# Swapping side chains on a minibinder for an anti-sigma factor antagonist

The target is an anti-sigma factor antagonist from Streptosporangiaceae.

Target sequence: MAIPLEITVSDHQAASVVALAGELDIATGDVLRGAIRDLIQRGRVRLVVDASVLQFCDSYGLEALLEMHDTLREAGGSMCLAGVHGVLRLVLDVTGTETLKIRPTPAEALADVLVAPVRDVTMSERRERPALSGLA

Starting binder: SPYLAERRAARAGKFSPATERELEALEDQIEEVGERLKEAVRNPAKSREDYEAVKAELARLQRQLYRVENA

Computed backbone of the complex, before any changes:
């Protein structure tokens, strides 16, 4: 049976491309969260999330993306989206998010994450907050 | 939304008038609910239930739009 969300990871120097295929929603958001947390544990914190062939993403999928953006930032890394289209593109436009960096192609997104400054990771208590608070 | 205008122009003539009206209604609702989501996140102490309800409503509208576009 086909998996609703399939994730393929490829390494490009200090960055990794996380390619999404299928649907990112309430049922599959934990697949994304697990994949990105695993990358962080392995020291991969400069990530391109490639949505070029992602067929569907709703508000729950957007929440997962914003949560992972925050988790990467807290780990001293960064995230850039590539290939955003369809219903996800519409929701990002209408909500006006400035939190997520978005580029048309994975190559442009790779350039962004590879030049991002490395930050010292400071131990601090994490506060629970809605991931979508990064909108507007 | 600039992307909303772009979506409508790109599909001009591709759907029946009835389906086009349905797509436009769903897009308008998504825009309205998106504004409600922005309000809910600005006042988080007031609005945890509103945030969850708005998030769920947006997901329903997005799925519905996707289904109509790909029917």
């Amino acid at each position: 049976m086909a998996i609703p969300l399939e994730i393929t990871v490829s390494d490009h120097q200090a960055a990794s491309v996380v390619a999404l295929a299928g649907e990112l929603d309430i049922a599959t958001g934990d697949v994304l969260r697990g994949a990105i947390r695993d990358l962080i544990q392995r020291g991969r914190v400069r990530l391109v999330v490639d949505a070029s062939v992602l067929q569907f993403c709703d508000s729950y999928g957007l929440e997962a993306l914003l949560e992972m953006h925050d988790t990467l930032r807290e780990a001293g890394g960064s995230m850039c989206l590539a290939g955003v289209h369809g219903v996800l593109r519409l929701v990002l436009d209408v909500t006006g998010t400035e939190t997520l960096k978005i580029r048309p192609t994975p190559a442009e997104a790779l350039a962004d994450v590879l030049v991002a400054p490395v930050r010292d990771v400071t131990m601090s208590e994490r506060r629970e907050r809605p991931a979508l608070s990064g909108l507007a | 939304s600039p992307y909303l205008a772009e979506r409508r122009a790109a599909r001009a003539g591709k759907f029946s008038p009835a389906t086009e009206r349905e797509l436009e209604a769903l897009e308008d609702q998504i825009e309205e609910v998106g504004e409600r989501l922005k309000e809910a996140v600005r006042n988080p102490a007031k609005s945890r239930e509103d945030y969850e309800a708005v998030k769920a409503e947006l997901a329903r509208l997005q799925r519905q739009l996707y289904r109509v576009e790909n029917a």

Every structure and binding outcome here is a computed prediction, not a measurement.

## 1. Lys38 and Arg63

The binder takes serine in place of Lys38 and leucine in place of Arg63. The lysine rests against target Thr95, while the arginine forms salt bridges with target Glu23 and Asp25 and touches Phe56.

For this variant, predicted affinity declines, so the starting design remains the incumbent. The serine hydrogen-bonds to the backbone of target Thr95, and the leucine keeps only the Phe56 contact. The lost charge pairing may contribute, though either swap could be responsible.

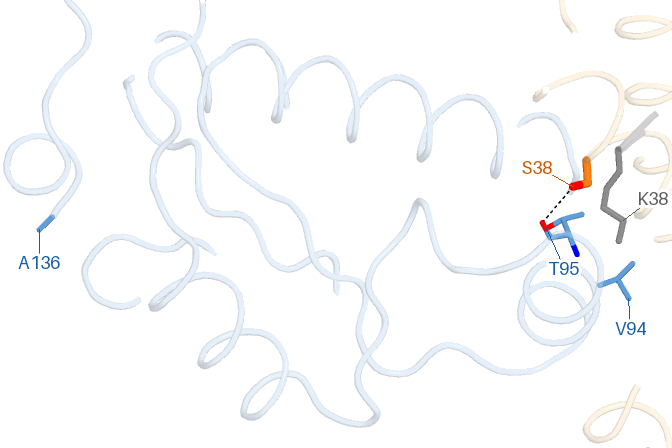
Serine (orange) in place of binder Lys38 (gray), with target Val94, Thr95 and Ala136 in blue. Dashes in these pictures mark polar contacts in a single prediction; the text counts only contacts that most of the models share.

## 2. Ser1 and Arg63

Next come asparagine in place of binder Ser1, which grazes target Asp93 and Val94, and isoleucine in place of the salt-bridging binder Arg63.

If these swaps are introduced, binding is predicted to weaken sharply. The isoleucine touches target Phe56 without the salt bridges, binder Tyr3 loses a backbone hydrogen bond to target Asp93, and binder Glu52 nears the like-charged target Glu63. A branched, uncharged side chain may be a poor substitute for this arginine.

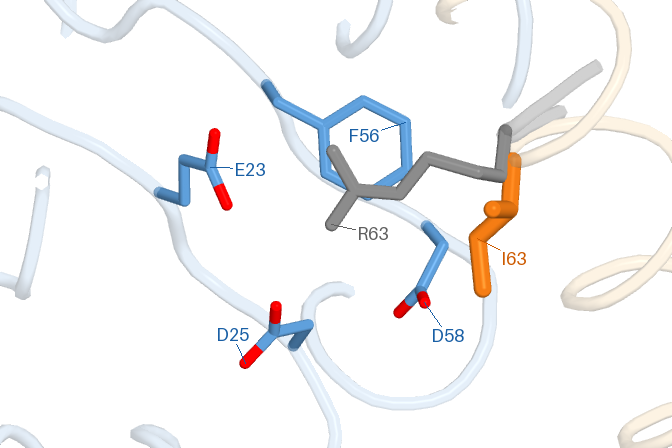
Isoleucine in place of binder Arg63, with target Glu23, Asp25, Phe56 and Asp58.

## 3. Glu6 and Leu58

The binder receives asparagine in place of Glu6, which brushes target Arg89, and serine in place of Leu58, which lies against target Ser59.

This form is predicted to grip the target far less tightly. It has no reliable bound arrangement, so its contacts cannot be read. Serine offers much less nonpolar surface than leucine and favors helices less, which could undermine the binder's third helix.

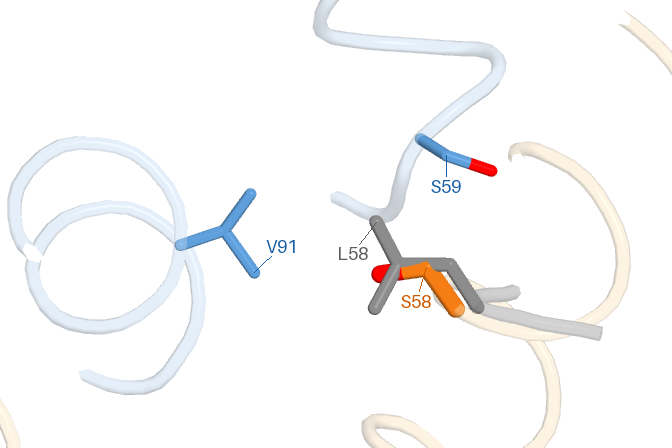
Serine in place of binder Leu58, overlaid on the incumbent's pose, with target Ser59 and Val91.

## 4. Ala25 and Gln62

This variant has arginine in place of Ala25 and leucine in place of Gln62. The alanine makes no lasting target contact. The glutamine sits against target Phe56, Asp58, Val87 and Val91 and hydrogen-bonds to the backbone of Cys57 and Ser59.

For this variant, predicted affinity improves, and it becomes the incumbent. The leucine gives up the hydrogen bonds but keeps the four packing partners and adds target Leu90. Binder Ile30 gains target Val94, although a few contacts elsewhere lapse. A nonpolar side chain probably suits this largely hydrophobic patch better than an amide, but the arginine's share cannot be separated.

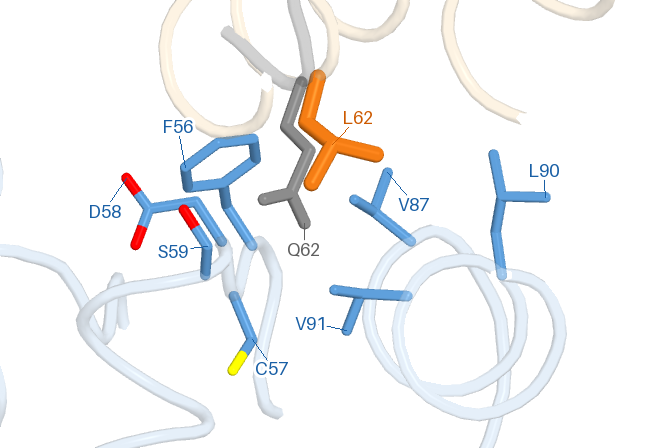
Leucine in place of binder Gln62, with target residues including Phe56, Val87, Leu90 and Val91.

## 5. Ile30 and Leu62

The binder takes phenylalanine in place of Ile30, which touches target Leu90 and Val94, and tyrosine in place of Leu62, which occupies the hydrophobic patch.

If both go in, binding is expected to weaken greatly. No dependable pose emerges. Two aromatic rings may be more than the space around target Leu90 can hold.

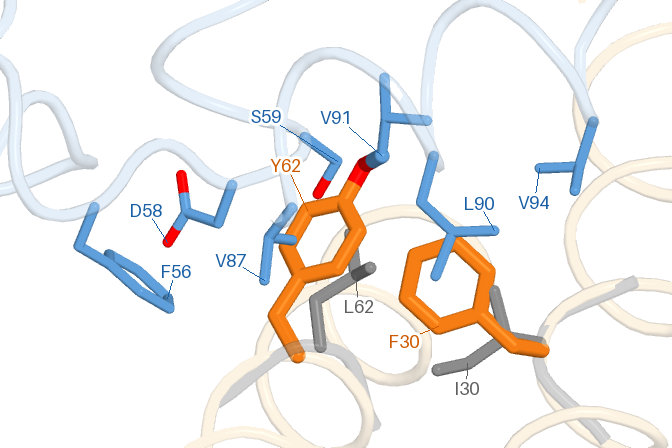
Tyrosine in place of binder Leu62 and phenylalanine in place of Ile30, with target residues including Phe56, Leu90 and Val94.

## 6. Tyr51 and Ala59

Here the binder has phenylalanine in place of Tyr51 and glycine in place of Ala59. The tyrosine hydrogen-bonds to target Glu63 and touches Leu132. The alanine meets target Asp58 and Tyr60, with its backbone bonded to Ser59.

This form grips about as tightly in the prediction, and neither swap is kept. The phenylalanine contacts target Leu132 and Leu135, while the glycine retains only the backbone bond. Both the hydroxyl and the methyl group appear dispensable.

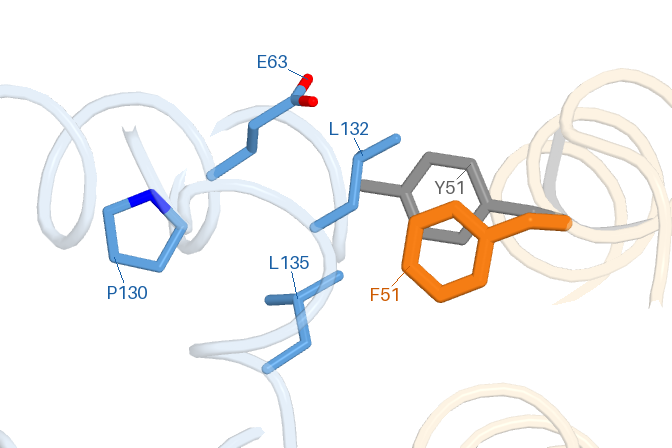
Phenylalanine in place of binder Tyr51, with target Glu63, Pro130, Leu132 and Leu135.

## 7. Ser1 and Ala59

The binder gets tyrosine in place of Ser1, now hydrogen-bonded to target Asp93, and tyrosine in place of Ala59, which is tucked against target Asp58 and Tyr60.

For the double-tyrosine variant, predicted affinity falls steeply, and the binder cannot be placed with confidence. The backbone at binder position 59 lies within hydrogen-bonding distance of the target in the incumbent, so a large ring there plausibly forces the surfaces apart.

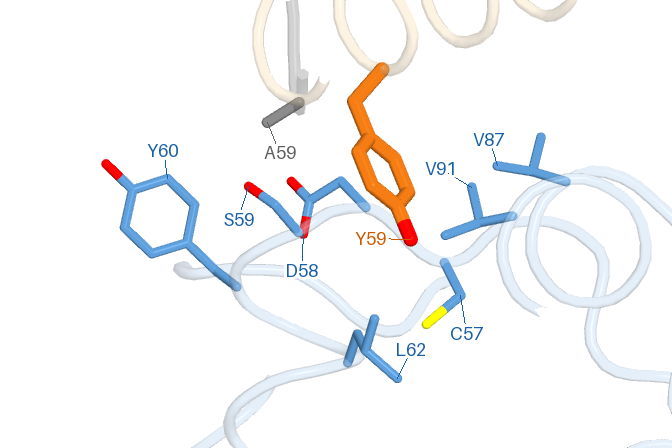
Tyrosine in place of binder Ala59, with target residues including Asp58, Ser59 and Tyr60.

## 8. Glu31 and Ala59

This variant carries alanine in place of Glu31, which skims target Val94, and tryptophan in place of Ala59, the neighbor of target Asp58 and Tyr60.

If these swaps are made, binding is predicted to weaken. The tryptophan reaches target Asp58, Ser59, Leu62 and Val91, but the binder shifts. It gains polar links to target Asp58 and Glu23 while losing contacts with Leu132 and a hydrogen bond to Glu63. The ring seems to fit only by displacing the binder.

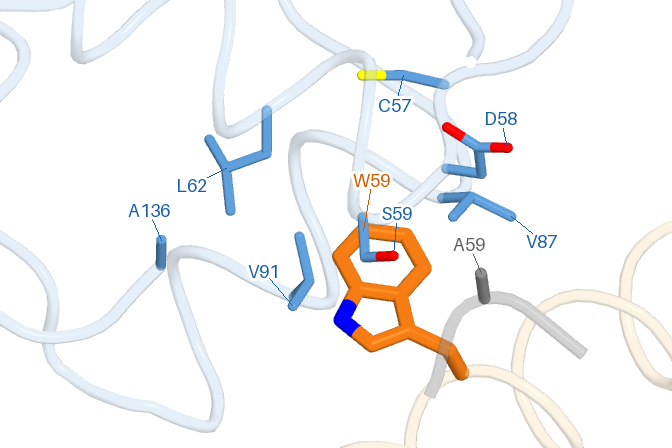
Tryptophan in place of binder Ala59, with target residues including Asp58, Ser59, Leu62 and Val91.

## 9. Leu37 and Asp50

The binder takes tyrosine in place of Leu37, which touches target Leu135, and tyrosine in place of Asp50, which has no regular target partner.

This form is predicted to grip more tightly and becomes the incumbent. Binder Tyr37 settles against target Thr95, while Tyr50 stays out of steady contact. Binder Leu4 regains target Leu90, but binder Tyr51 loses its hydrogen bond to target Glu63, and binder Glu52 approaches that same acid. Better packing near Thr95 may help, though these mixed changes do not clearly explain the gain.

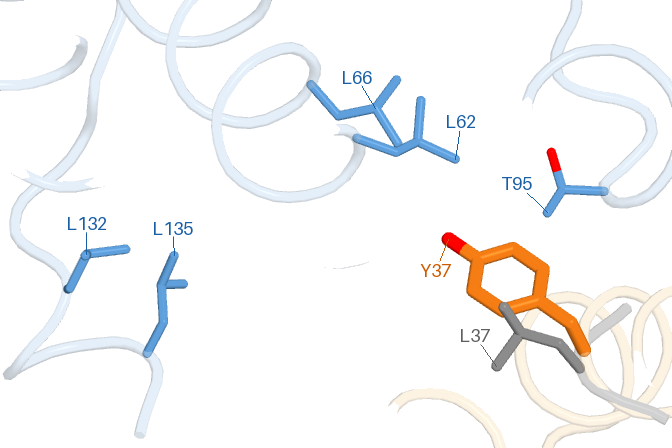
Tyrosine in place of binder Leu37, with target Leu62, Leu66, Thr95, Leu132 and Leu135.

## 10. Lys38 and Lys55

The binder receives arginine in place of Lys38, beside target Thr95, and methionine in place of Lys55. The latter lysine lies along target Ser59, Tyr60 and Glu63, with a backbone bond to Ser59 and a salt bridge to Glu63.

For this variant, predicted affinity holds steady, and the incumbent stays. The methionine preserves everything but the salt bridge, and the arginine bonds to the backbone of target Val94. A long, flexible chain may matter more than charge at binder position 55, although new hydrogen bonds could be compensating.

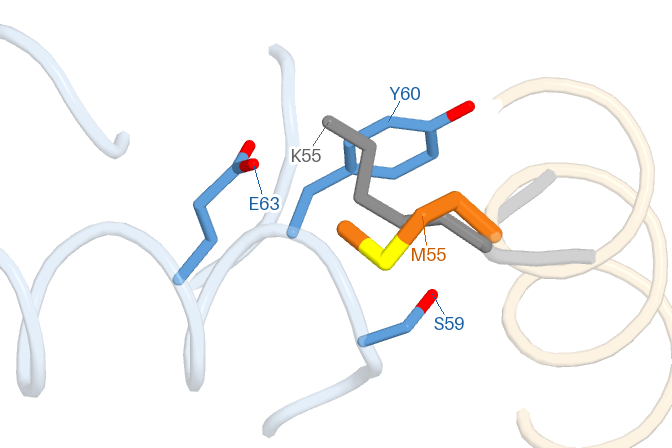
Methionine in place of binder Lys55, with target Ser59, Tyr60 and Glu63.

## 11. Tyr51 and Tyr66

This variant puts phenylalanine in place of both Tyr51, now only brushing target Glu63, and Tyr66, which rests on target Gln55, Phe56 and Val87.

If both are introduced, binding is expected to stay about the same, so neither is retained. Binder Phe66 keeps all three neighbors, and Phe51 has no steady partner. The ring, more than the hydroxyl, seems to do the work at position 66.

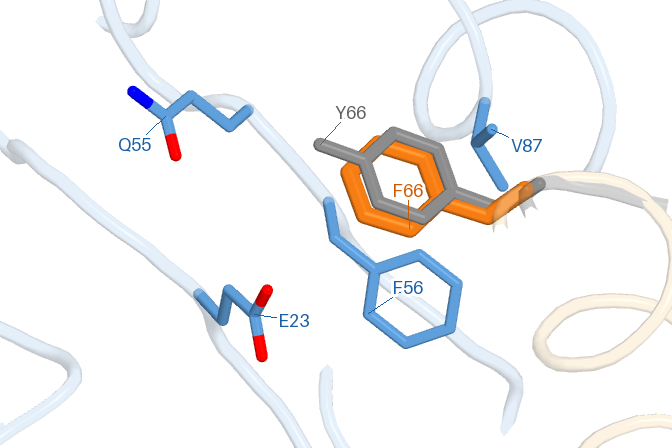
Phenylalanine in place of binder Tyr66, with target Glu23, Gln55, Phe56 and Val87.

## 12. Ile30 and Lys38

The binder has valine in place of Ile30, which meets target Leu90 and Val94, and arginine in place of Lys38, which meets target Thr95.

This form is modelled to grip about as tightly, leaving the incumbent unchanged. The valine keeps both contacts, suggesting that a slightly smaller aliphatic group suffices. The arginine adds target Gly96 and a bond to the Val94 backbone, with no evident net benefit.

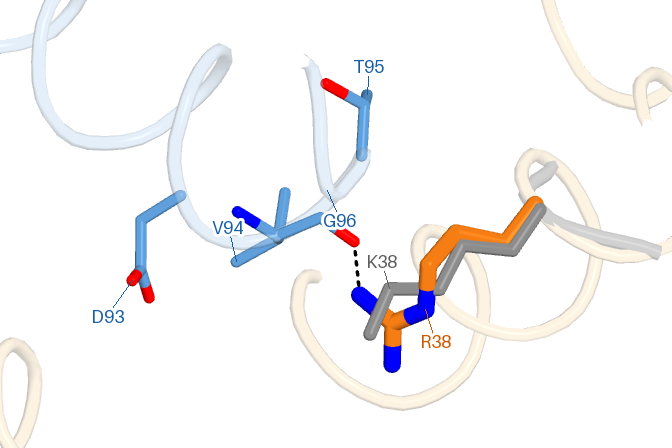
Arginine in place of binder Lys38, with target Asp93, Val94, Thr95 and Gly96.

## 13. Tyr3 and Lys55

The binder takes threonine in place of Tyr3 and tyrosine in place of Lys55. The original tyrosine covers target Arg89, Leu90 and Asp93 and bonds to the Gly86 backbone. The lysine runs along target Ser59, Tyr60 and Glu63.

For this variant, predicted affinity drops sharply, with no trustworthy pose. Threonine is probably too short to replace the ring's contacts, and a rigid ring may not fit where lysine does. Either could account for the loss.

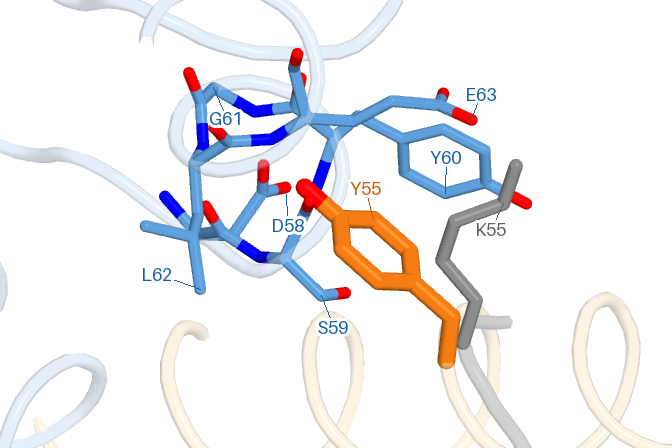
Tyrosine in place of binder Lys55, overlaid on the incumbent's pose, with target Asp58 through Glu63.

## 14. Leu4 and Lys38

This variant combines isoleucine in place of Leu4, which touches target Leu90, with arginine in place of Lys38, next to target Thr95.

If this pair goes in, predicted binding stays about the same, and the incumbent stands. The isoleucine keeps target Leu90, and the arginine touches Thr95 and Gly96. Both swaps conserve the original chemistry, which likely explains their tolerance.

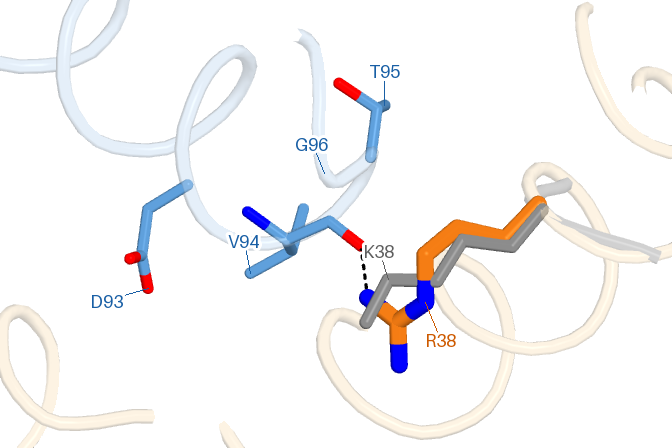
Arginine in place of binder Lys38, beside target Asp93 through Gly96.

## 15. Leu58 and Leu65

The binder gets histidine in place of Leu58, against target Ser59, and phenylalanine in place of Leu65, which just reaches target Leu90.

This form is predicted to grip less tightly. The histidine still meets target Ser59 and the phenylalanine presses on Leu90. However, binder Leu4 loses that leucine, and the bond to target Gly86 passes from binder Tyr3 to Arg7. The phenylalanine may crowd the first helix, or binder position 58 may prefer a nonpolar residue.

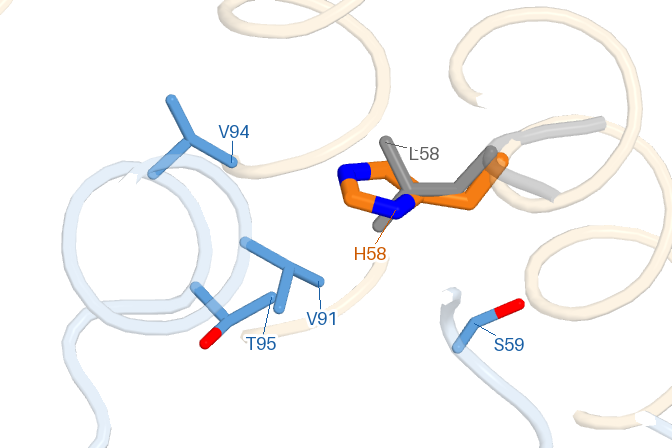
Histidine in place of binder Leu58, with target Ser59, Val91, Val94 and Thr95.

## 16. Tyr51 and Arg63

The binder receives arginine in place of Tyr51, which grazes target Glu63, and methionine in place of Arg63, the partner of target Glu23, Asp25 and Phe56.

For this variant, predicted affinity holds steady, and the swaps are not adopted. The methionine keeps target Phe56 without salt bridges, while binder Arg51, Tyr37 and Ala40 all gain target Leu135. The bridges therefore look replaceable. Unbranched methionine may mimic arginine's stalk better than leucine or isoleucine does, or the new contacts may offset a loss.

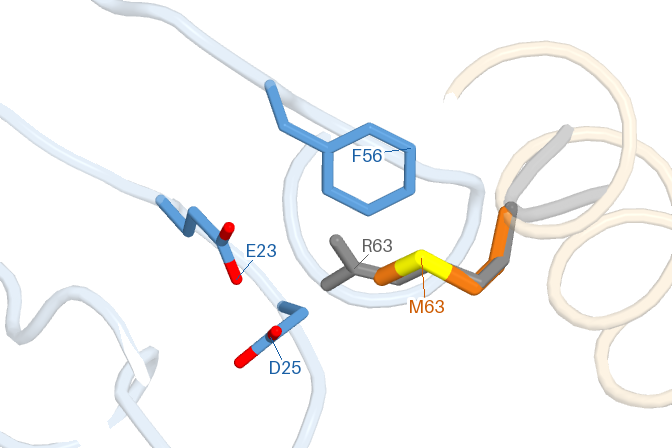
Methionine in place of binder Arg63, with target Glu23, Asp25 and Phe56.

## 17. Leu4 and Tyr51

Here the binder has isoleucine in place of Leu4, on target Leu90, and phenylalanine in place of Tyr51, at the fringe of target Glu63.

If both are introduced, binding is expected to change little, and the incumbent remains. The isoleucine maintains its contact and the phenylalanine makes no steady one, consistent with the earlier tolerance of both swaps.

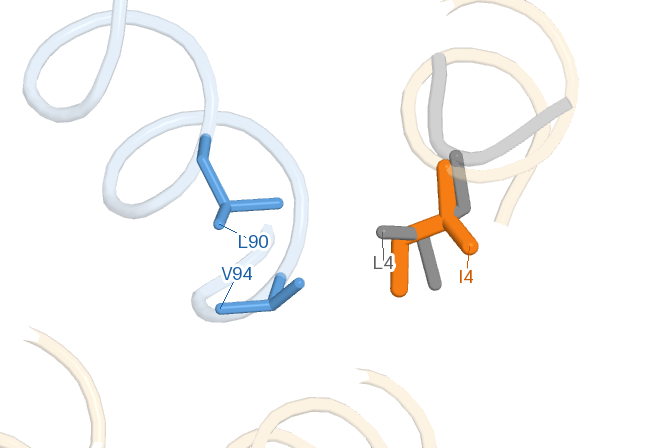
Isoleucine in place of binder Leu4, with target Leu90 and Val94.

## 18. Arg42 and Ala56

This variant has asparagine in place of Arg42 and tyrosine in place of Ala56. The old residues only skim target Gly96 and Tyr60, respectively.

This form is computed to grip about as tightly and is not carried forward. The asparagine has no lasting contact, and the tyrosine still only skims target Tyr60. Both positions probably lie at the rim, where size matters little.

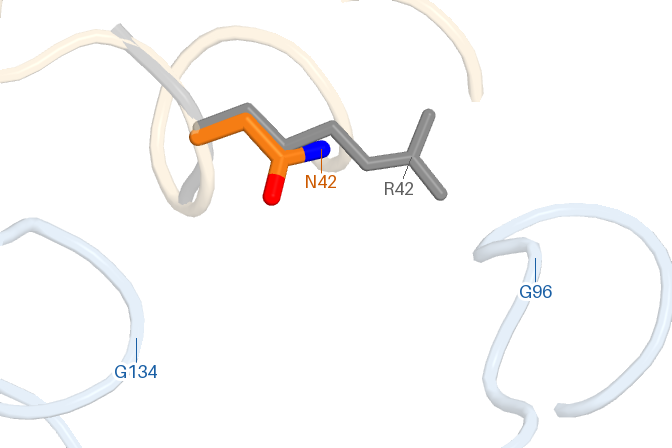
Asparagine in place of binder Arg42, with target Gly96 and Gly134.

## 19. Arg7 and Gly34

The binder takes tryptophan in place of Arg7, which leans on target Leu90, and valine in place of Gly34, which lightly touches target Val94 and Thr95.

For this variant, predicted affinity declines. The tryptophan contacts target Gly86 and Leu90, and the valine meets Val94. Meanwhile, binder Ser1 loses its bond to target Asp93, and binder Tyr3 loses its hold on target Gly86 and Arg89. The added bulk may unseat the first helix.

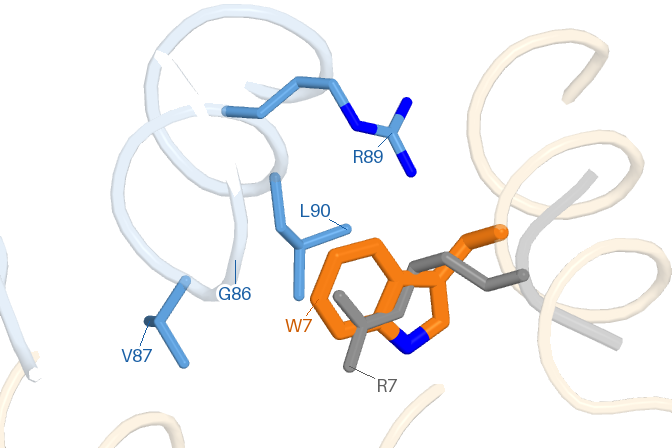
Tryptophan in place of binder Arg7, with target Gly86, Val87, Arg89 and Leu90.

## What this target wants from a binder

The best design is variant 9, predicted to bind far better than the start. It carries arginine in place of Ala25, tyrosine in place of both Leu37 and Asp50, and leucine in place of Gln62.

Final binder: SPYLAERRAARAGKFSPATERELERLEDQIEEVGERYKEAVRNPAKSREYYEAVKAELARLLRQLYRVENA

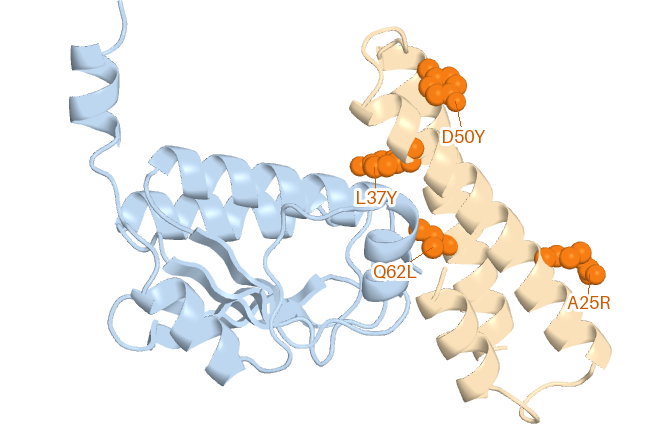
The final complex, with the target pale blue, the binder pale orange and the side chains that differ from the start as orange spheres.

Because swaps come in pairs, preferences at single positions are inferences. The predictions favor nonpolar coverage of target Phe56, Val87, Leu90, Val91 and Val94. On the binder, that means leucine at 62, an aromatic ring at 66 and modest aliphatic side chains at 4 and 30. They also favor keeping binder Tyr3 beside target Arg89, and binder Tyr37, with lysine or arginine at 38, beside target Thr95.

Facing target Asp58 through Glu63, the favored binder has alanine or glycine at 59, leucine at 58 and flexible lysine or methionine at 55. Binder Arg63 complements target Glu23 and Asp25, although methionine is tolerated in one pairing.

Predicted binding suffers in variants with large rings at binder positions 55 or 59, or at 30 and 62 together, and in those with polar residues at 58 or branched ones at 63. Extra bulk at 7, 34 or 65 also accompanies losses, so the predictions favor adding contacts only where the existing interface can stay seated.